The starting design was a helical minibinder of 68 residues, set against an archaeal nucleotidyltransferase domain protein. Its third helix lay along the target and made most of the contacts, with its second helix supplying the rest.

Target sequence: MDKKQVREIEWLLKKIKMKYRDAKILLFGSRARGDYLESSDYDLLVLSDDFENMPFRKRLDEIYELVDRAVNVEIICLTHKEFNKRRNELSIIKEIAKEGLVV

Starting binder sequence: DLFDRYLRRARELFREFGASDDSFEKRKARFRRIRRSFADADDDELAREFEELLILIRYRLEYLARFR

Structure prediction before any mutation:
């Protein structure tokens, strides 16, 4: 695991994993590709079965509650099932599955 | 045309939160990536992806507003 790419947000990653015990978190976008600026967003995909039967907006309400400091993050929340389905479709999730880094 | 309509909605969101046009231009790449990935998709599939992106943008803008 390359800790340099997510050092600034390790506190958030820990909070997510504490709240969603089965969480798998993928870093994607410019920071995963290595072509980022210091001001670039941390693009995160959070996978958890706790999102089952939870509307897309409610997932975002819960996850952003954990973000209690000024940091440039964008977060997508899916169940493991949704991720596995959408990674086989023509979607941005397919590209995240290809280039994402487990953190 | 669907792409253009959702881009206009995204620009409106940036204006609502007082975000710069330059910040919006940085986000256009995500809309282009969706269009590229869904070149052969029907309008309903494409609209779903654009709607989700708009929701993600709104939550990020709302989050940033808390810390300004």
């Amino acid at each position: 695991m390359d800790k340099k790419q997510v050092r600034e947000i390790e506190w958030l990653l820990k909070k997510i994993k504490m709240k969603y015990r089965d969480a798998k978190i993928l870093l994607f976008g410019s920071r995963a590709r290595g072509d980022y600026l210091e001001s670039s967003d941390y693009d995160l995909l959070v996978l958890s079965d706790d999102f089952e039967n939870m509307p897309f907006r409610k997932r975002l309400d819960e996850i952003y509650e954990l973000v209690d400091r000024a940091v440039n993050v964008e977060i997508i929340c899916l169940t493991h099932k949704e991720f596995n389905k959408r990674r086989n479709e023509l979607s941005i999730i397919k590209e995240i599955a290809k280039e994402g880094l487990v953190v | 045309d669907l792409f253009d309509r959702y881009l206009r909605r995204a620009r409106e969101l940036f204006r609502e939160f007082g975000a710069s046009d330059d910040s919006f231009e940085k986000r256009k790449a995500r809309f282009r990536r969706i269009r590229r990935s869904f070149a052969d998709a029907d309008d309903d599939e494409l609209a779903r992806e654009f709607e989700e992106l708009l929701i993600l943008i709104r939550y990020r803008l709302e989050y940033l507003a808390r810390f300004r």

Helix 3 covered a largely hydrophobic strip formed by target F56, L60 and Y64. Binder R27, R30 and R60 reached into an acidic cluster, target D41, D43 and E74, while binder E49 and E52 paired with target R86. Every structure and binding outcome described here was computed, and none was checked by experiment. Each round applied several swaps to the working design, the best binder up to that point.

Round 1 made the swaps R33→Y, L56→Y, R60→H and F67→Y. Binder R33 had paired with target E95, and L56 had nestled against target F56, L60 and I76. Binder R60 had bonded to target D41 and N72, and F67 had rested on the target's D68–A70 loop. The variant was a poorer predicted binder and was set aside. It could not be placed reliably on the target, so its contacts offered no explanation.

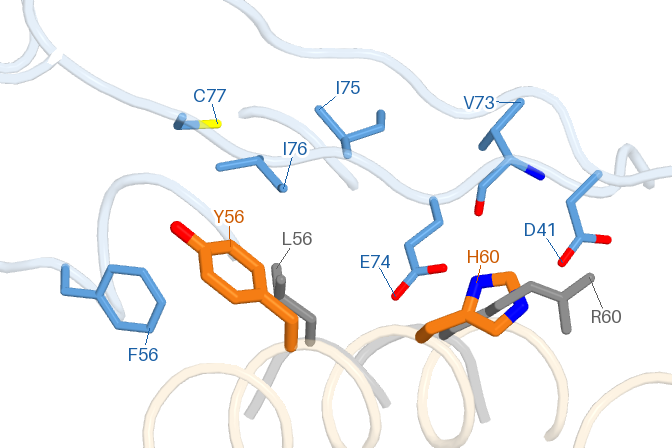
L56→Y and R60→H near target D41, F56, E74 and I76, with old side chains in gray, new ones in orange and target residues in blue. The close-ups each come from a single predicted structure, whose polar contacts are dashed; the text follows the consensus of the predictions, so the two can differ.

Round 2 tried Y59→L and F67→W. Binder Y59 had lain against target R57, L60 and Y64 and hydrogen-bonded to target D61, while F67 covered the target loop. Predicted affinity was lower, and the starting design stayed. No dependable complex emerged, but a leucine side chain cannot hydrogen-bond, which may have contributed.

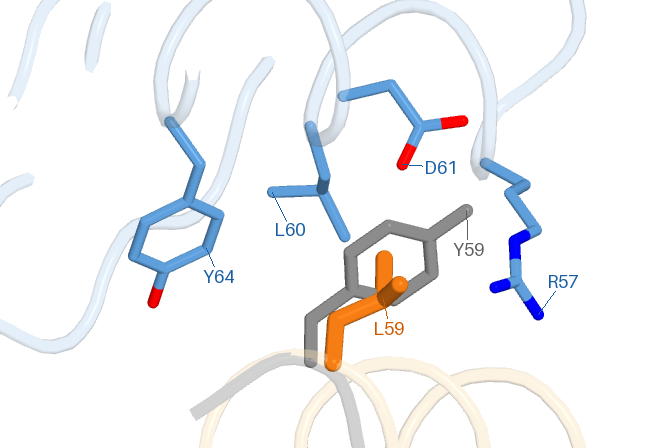
Y59→L beside target R57, L60, D61 and Y64.

Round 3 combined R27→A, F38→A, Y59→H and Y63→M. Binder R27 had formed salt bridges with target D41 and E74, and F38 had touched target L90 and S91. The two tyrosines had shared target Y64, each also bonding to the target's backbone. The result was a predicted gain, and this became the working design. The alanines made little or no contact, but binder H59 kept the bond to target D61, and M63 stayed against target Y64 and V67. Binder R66 gained a bond to the backbone of target Y64. Smaller side chains may have let helix 3 settle better, though no single swap could be credited.

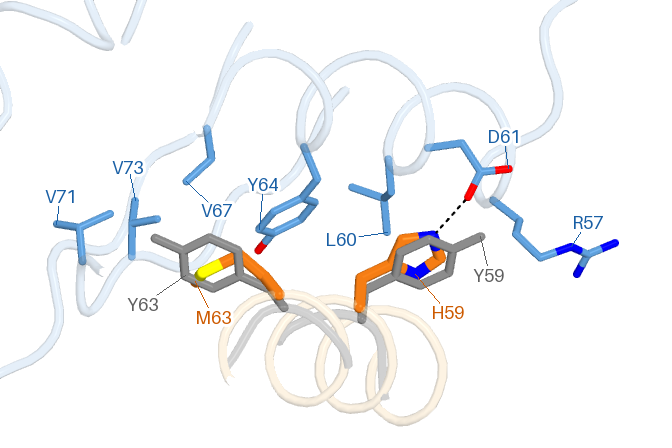
Y59→H and Y63→M along target R57, L60, D61, Y64 and V67.

Round 4 introduced I55→T and R60→G. Binder I55 had leaned on target F56 and R57, and R60 had paired with target D41. A large predicted loss followed, and neither swap was kept. The binding position was uncertain, but glycine removes the charge facing the acidic cluster and tends to weaken helices, both plausible costs.

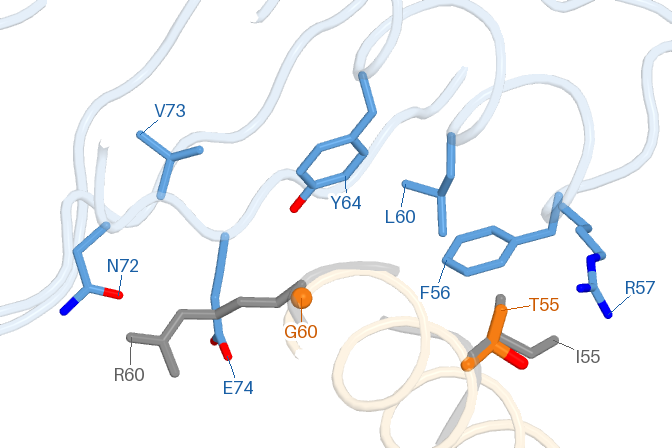
I55→T and R60→G near target F56, R57, N72 and E74.

Round 5 tested I55→E, at the contact with target F56 and R57, and M63→W, where methionine had met target Y64 and V67. The pair scored below the working design. Binder E55 retained only target F56, and although W63 kept both neighbors, binder R66 lost its bonds to the target's backbone. The bulky ring may have nudged the helix end away.

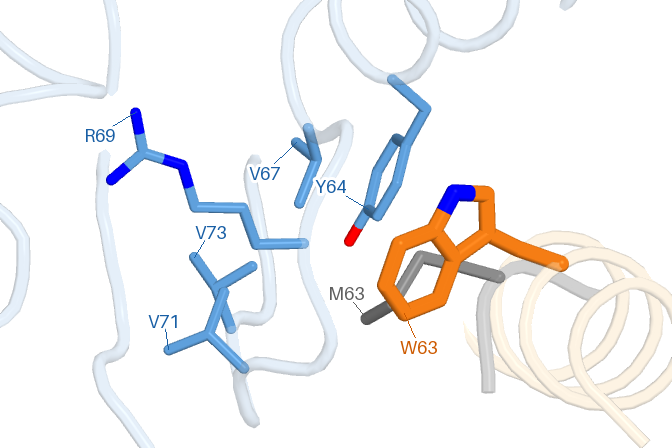
M63→W beside target Y64, V67, R69 and V71.

In round 6, R60→Y replaced the partner of target D41, and R66→F replaced the arginine bonded to the backbone of target Y64 and V67. Together they were predicted to destabilize the complex greatly. Without a trustworthy placement the cause remained open, though neither ring could form a salt bridge, and phenylalanine could not supply those hydrogen bonds.

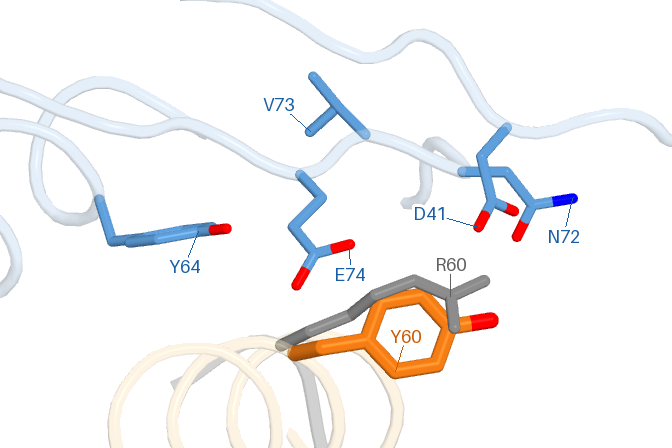
R60→Y near target D41, Y64 and E74, with the variant laid onto the earlier design's pose.

Round 7 brought A38→M, E52→F, H59→Q and R60→H. Binder A38 had grazed target L90, while the other three had made polar links to target R86, D61 and D41, respectively. Predicted affinity fell, and the swaps were dropped. Binder M38 met target L90, F52 reached target F56, I92 and I93, and H60 hydrogen-bonded to target V73 and E74. Binder Q59 still touched target L60 and Y64. All three original polar links were gone, however, and the added contacts apparently did not repay them.

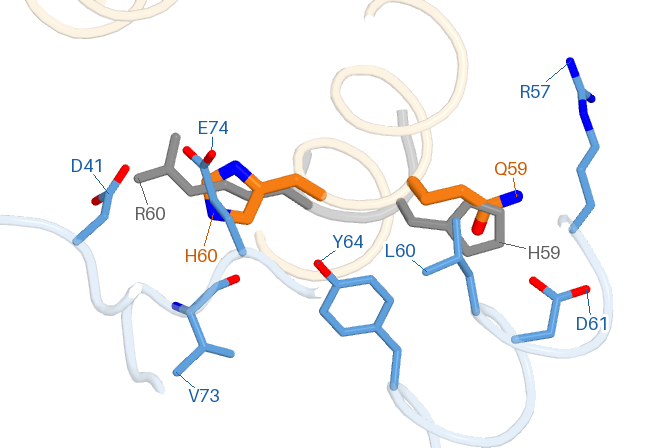
H59→Q and R60→H among target D41, D61, Y64 and E74.

Round 8 paired D40→I, at a binder loop position with no lasting contact, with F67→Y, whose original ring lay across target V67 to A70. This was a much poorer predicted binder. Its position on the target was unresolved, so an exposed isoleucine and an ill-fitting hydroxyl both remained possible causes.

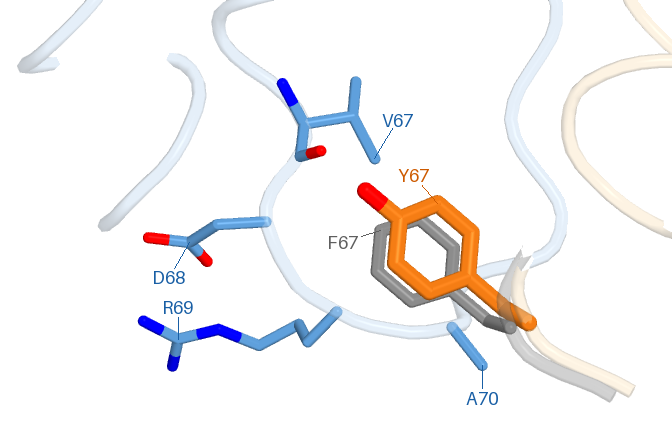
F67→Y against target V67, D68, R69 and A70, with the variant laid onto the earlier design's pose.

Round 9 made K26→R, S37→A and L56→V. Binder K26 had no regular partner, S37 had brushed target L90, and L56 had touched target F56, L60 and I76. The predicted gain was large, and all three were carried forward. Binder R26 remained unengaged, A37 sat against target I92 and E95, and V56 met target F56 and E74. Binder R30 and R33 recovered salt bridges to target D43 and E95, respectively. Small nonpolar side chains may have allowed helix 2 to fit more closely.

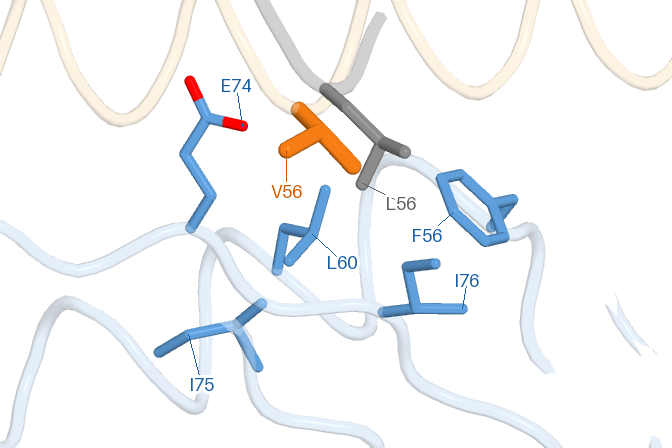
L56→V among target F56, L60, E74, I75 and I76.

Round 10 tried R33→H, A37→R, D40→E and A41→I. Binder R33 had paired with target E95 and E99, A37 had adjoined target I92 and E95, and the two loop residues had skimmed target L90. The variant scored far below the working design. Binder H33 made neither salt bridge, R37 and E40 contacted target L90, and I41 added little. Binder positions 33, 34 and 37 all lost target I92, suggesting that helix 2 had been displaced.

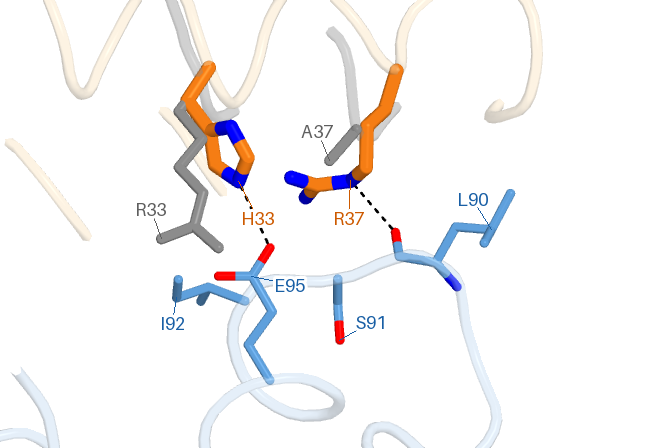
A37→R and R33→H near target L90, S91, I92 and E95, with the old binder laid onto the new pose.

Round 11 combined I34→E and E52→A. Binder I34 had touched target I92, and E52 had lain against target F56 while pairing with target R86. Predicted affinity was much lower. No reliable arrangement was found, but placing a charge at a hydrophobic contact and removing a salt bridge could each have hurt.

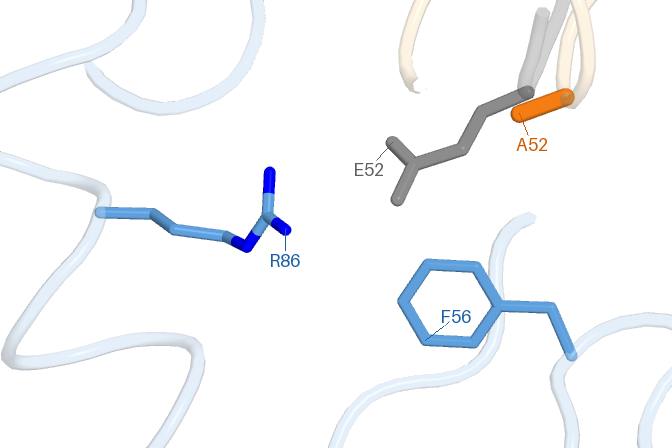
E52→A beside target F56 and R86.

Round 12 introduced R30→K and L53→Y. Binder R30 had paired with target D43 and E74, whereas L53 had scarcely reached target E74. The swaps were predicted to stabilize the complex and joined the working design. Binder K30 now bridged to target D41, D43 and E74, and Y53 lay against target E74 and hydrogen-bonded to it. Fuller engagement of the acidic cluster probably outweighed a lost salt bridge between binder R33 and target E95.

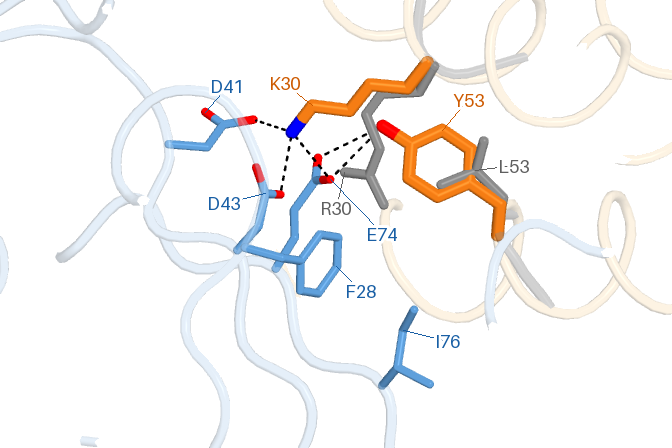
R30→K and L53→Y near target D41, D43 and E74.

Round 13 tested I55→Q and R60→K. Binder I55 had contacted target F56, R57 and L60, and R60 had paired with target D41 and E74. This better predicted binder became the working design. Binder Q55 kept only target F56, but K60 preserved both salt bridges, bonded to target N72 and lay along target Y64 and V73. Binder V56 also picked up target L60 and I75. Lysine's slimmer tip may have delivered the same charge with a closer fit, although its effect was not isolated.

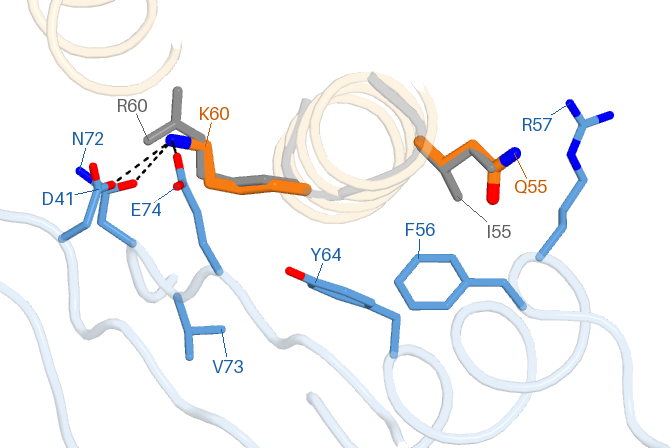
R60→K and I55→Q among target D41, F56, Y64, N72 and E74.

Round 14 changed three glutamates through E45→A, E49→N and E52→D. Binder E45 had sat near the like-charged target E89. Binder E49 and E52 had both paired with target R86, with E49 also touching target S91 and I92. The outcome was a predicted loss. Binder A45 made no lasting contact, N49 kept just a hydrogen bond to target R86, and D52 touched only target F56. Losing both salt bridges likely cost more than any relief from repulsion, and aspartate seemed too short to stand in for glutamate.

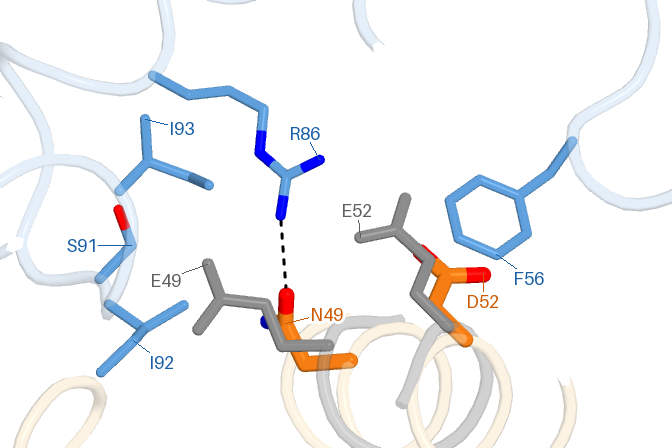
E49→N and E52→D near target F56, R86, S91 and I92.

Round 15 made Q55→N and V56→F. Both old residues had touched target F56, and the valine had also fitted among target L60, E74 and I75. Predicted affinity dropped sharply. The variant had no well-defined position, but crowding at binder position 56 would also fit the result with tyrosine in round 1.

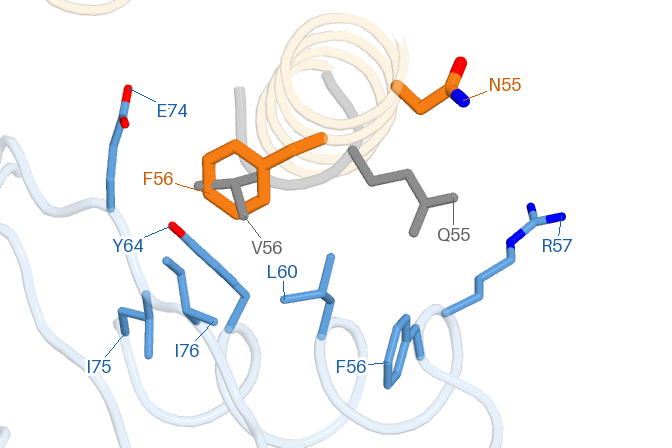
V56→F and Q55→N among target F56, L60, E74 and I75.

Round 16 brought D40→R, E49→L, E51→W and M63→Y. Binder D40 had only brushed target L90, and E51 had no regular partner. Binder E49 had held target R86, S91 and I92, and M63 had met target Y64 and V67. The set scored below the working design. Binder R40 gained contact with target L90, and W51 with target F56 and R57, but L49 kept only target S91, and Y63 traded target V67 for E65. As in round 7, new packing seemed not to compensate for lost polar links.

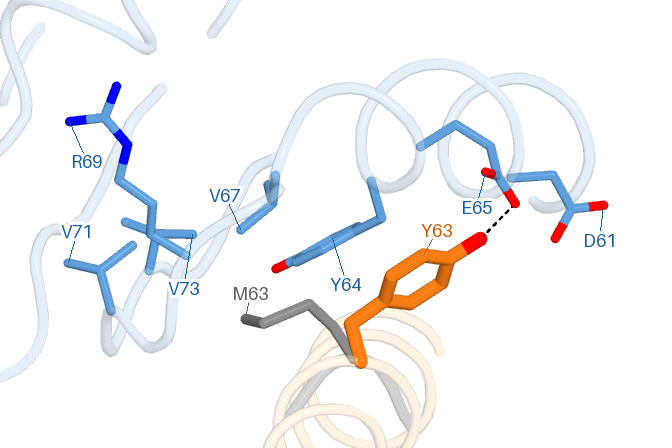
M63→Y beside target Y64, E65 and V67.

Round 17 tried A39→R and E51→D, at two positions without steady target contact. Predicted affinity was essentially unchanged, and the working design was retained. Neither new side chain engaged the target, which probably explained the result, although binder Q55 gained a bond to the backbone of target R57.

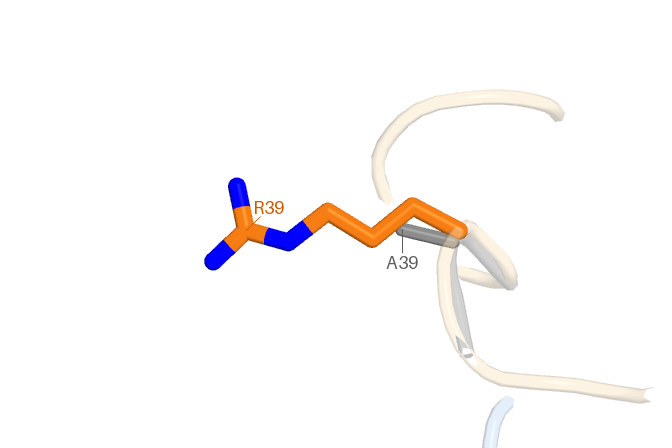
A39→R, with no target residue close enough to be drawn.

The best design was therefore the one from round 13, a far better predicted binder than the start, with a confidently modelled interface. It carried K26→R, R27→A, R30→K, S37→A, F38→A, L53→Y, I55→Q, L56→V, Y59→H, R60→K and Y63→M.

Final binder sequence: DLFDRYLRRARELFREFGASDDSFERAKAKFRRIRRAAADADDDELAREFEEYLQVIRHKLEMLARFR

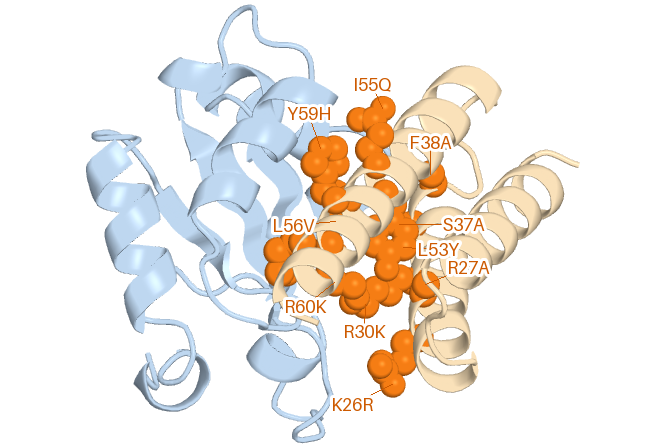
The whole final complex, with the target in pale blue, the binder in pale orange and side chains that differ from the start as orange spheres.

Because the swaps came in groups, the lessons for single positions are inferences. The predictions favored matching charges: lysines at binder positions 30 and 60 facing target D41, D43 and E74, supported by a hydrogen-bonding tyrosine at 53, and glutamates at binder 49 and 52 facing target R86. Along the hydrophobic strip, they favored a compact valine at binder 56, a histidine at 59 able to bond to target D61, and a flexible methionine at 63. Binder I34 and A37 suited the surface around target I92, with R33 reaching target E99, while binder R66 and F67 held the end of helix 3 against the target's backbone and loop. The predictions weighed against removing the positive charge at binder 60, shortening or neutralizing the glutamates at 49 and 52, putting aromatic rings at 56 or 63, enlarging the ring at 67, and placing charged side chains at 34 or 37.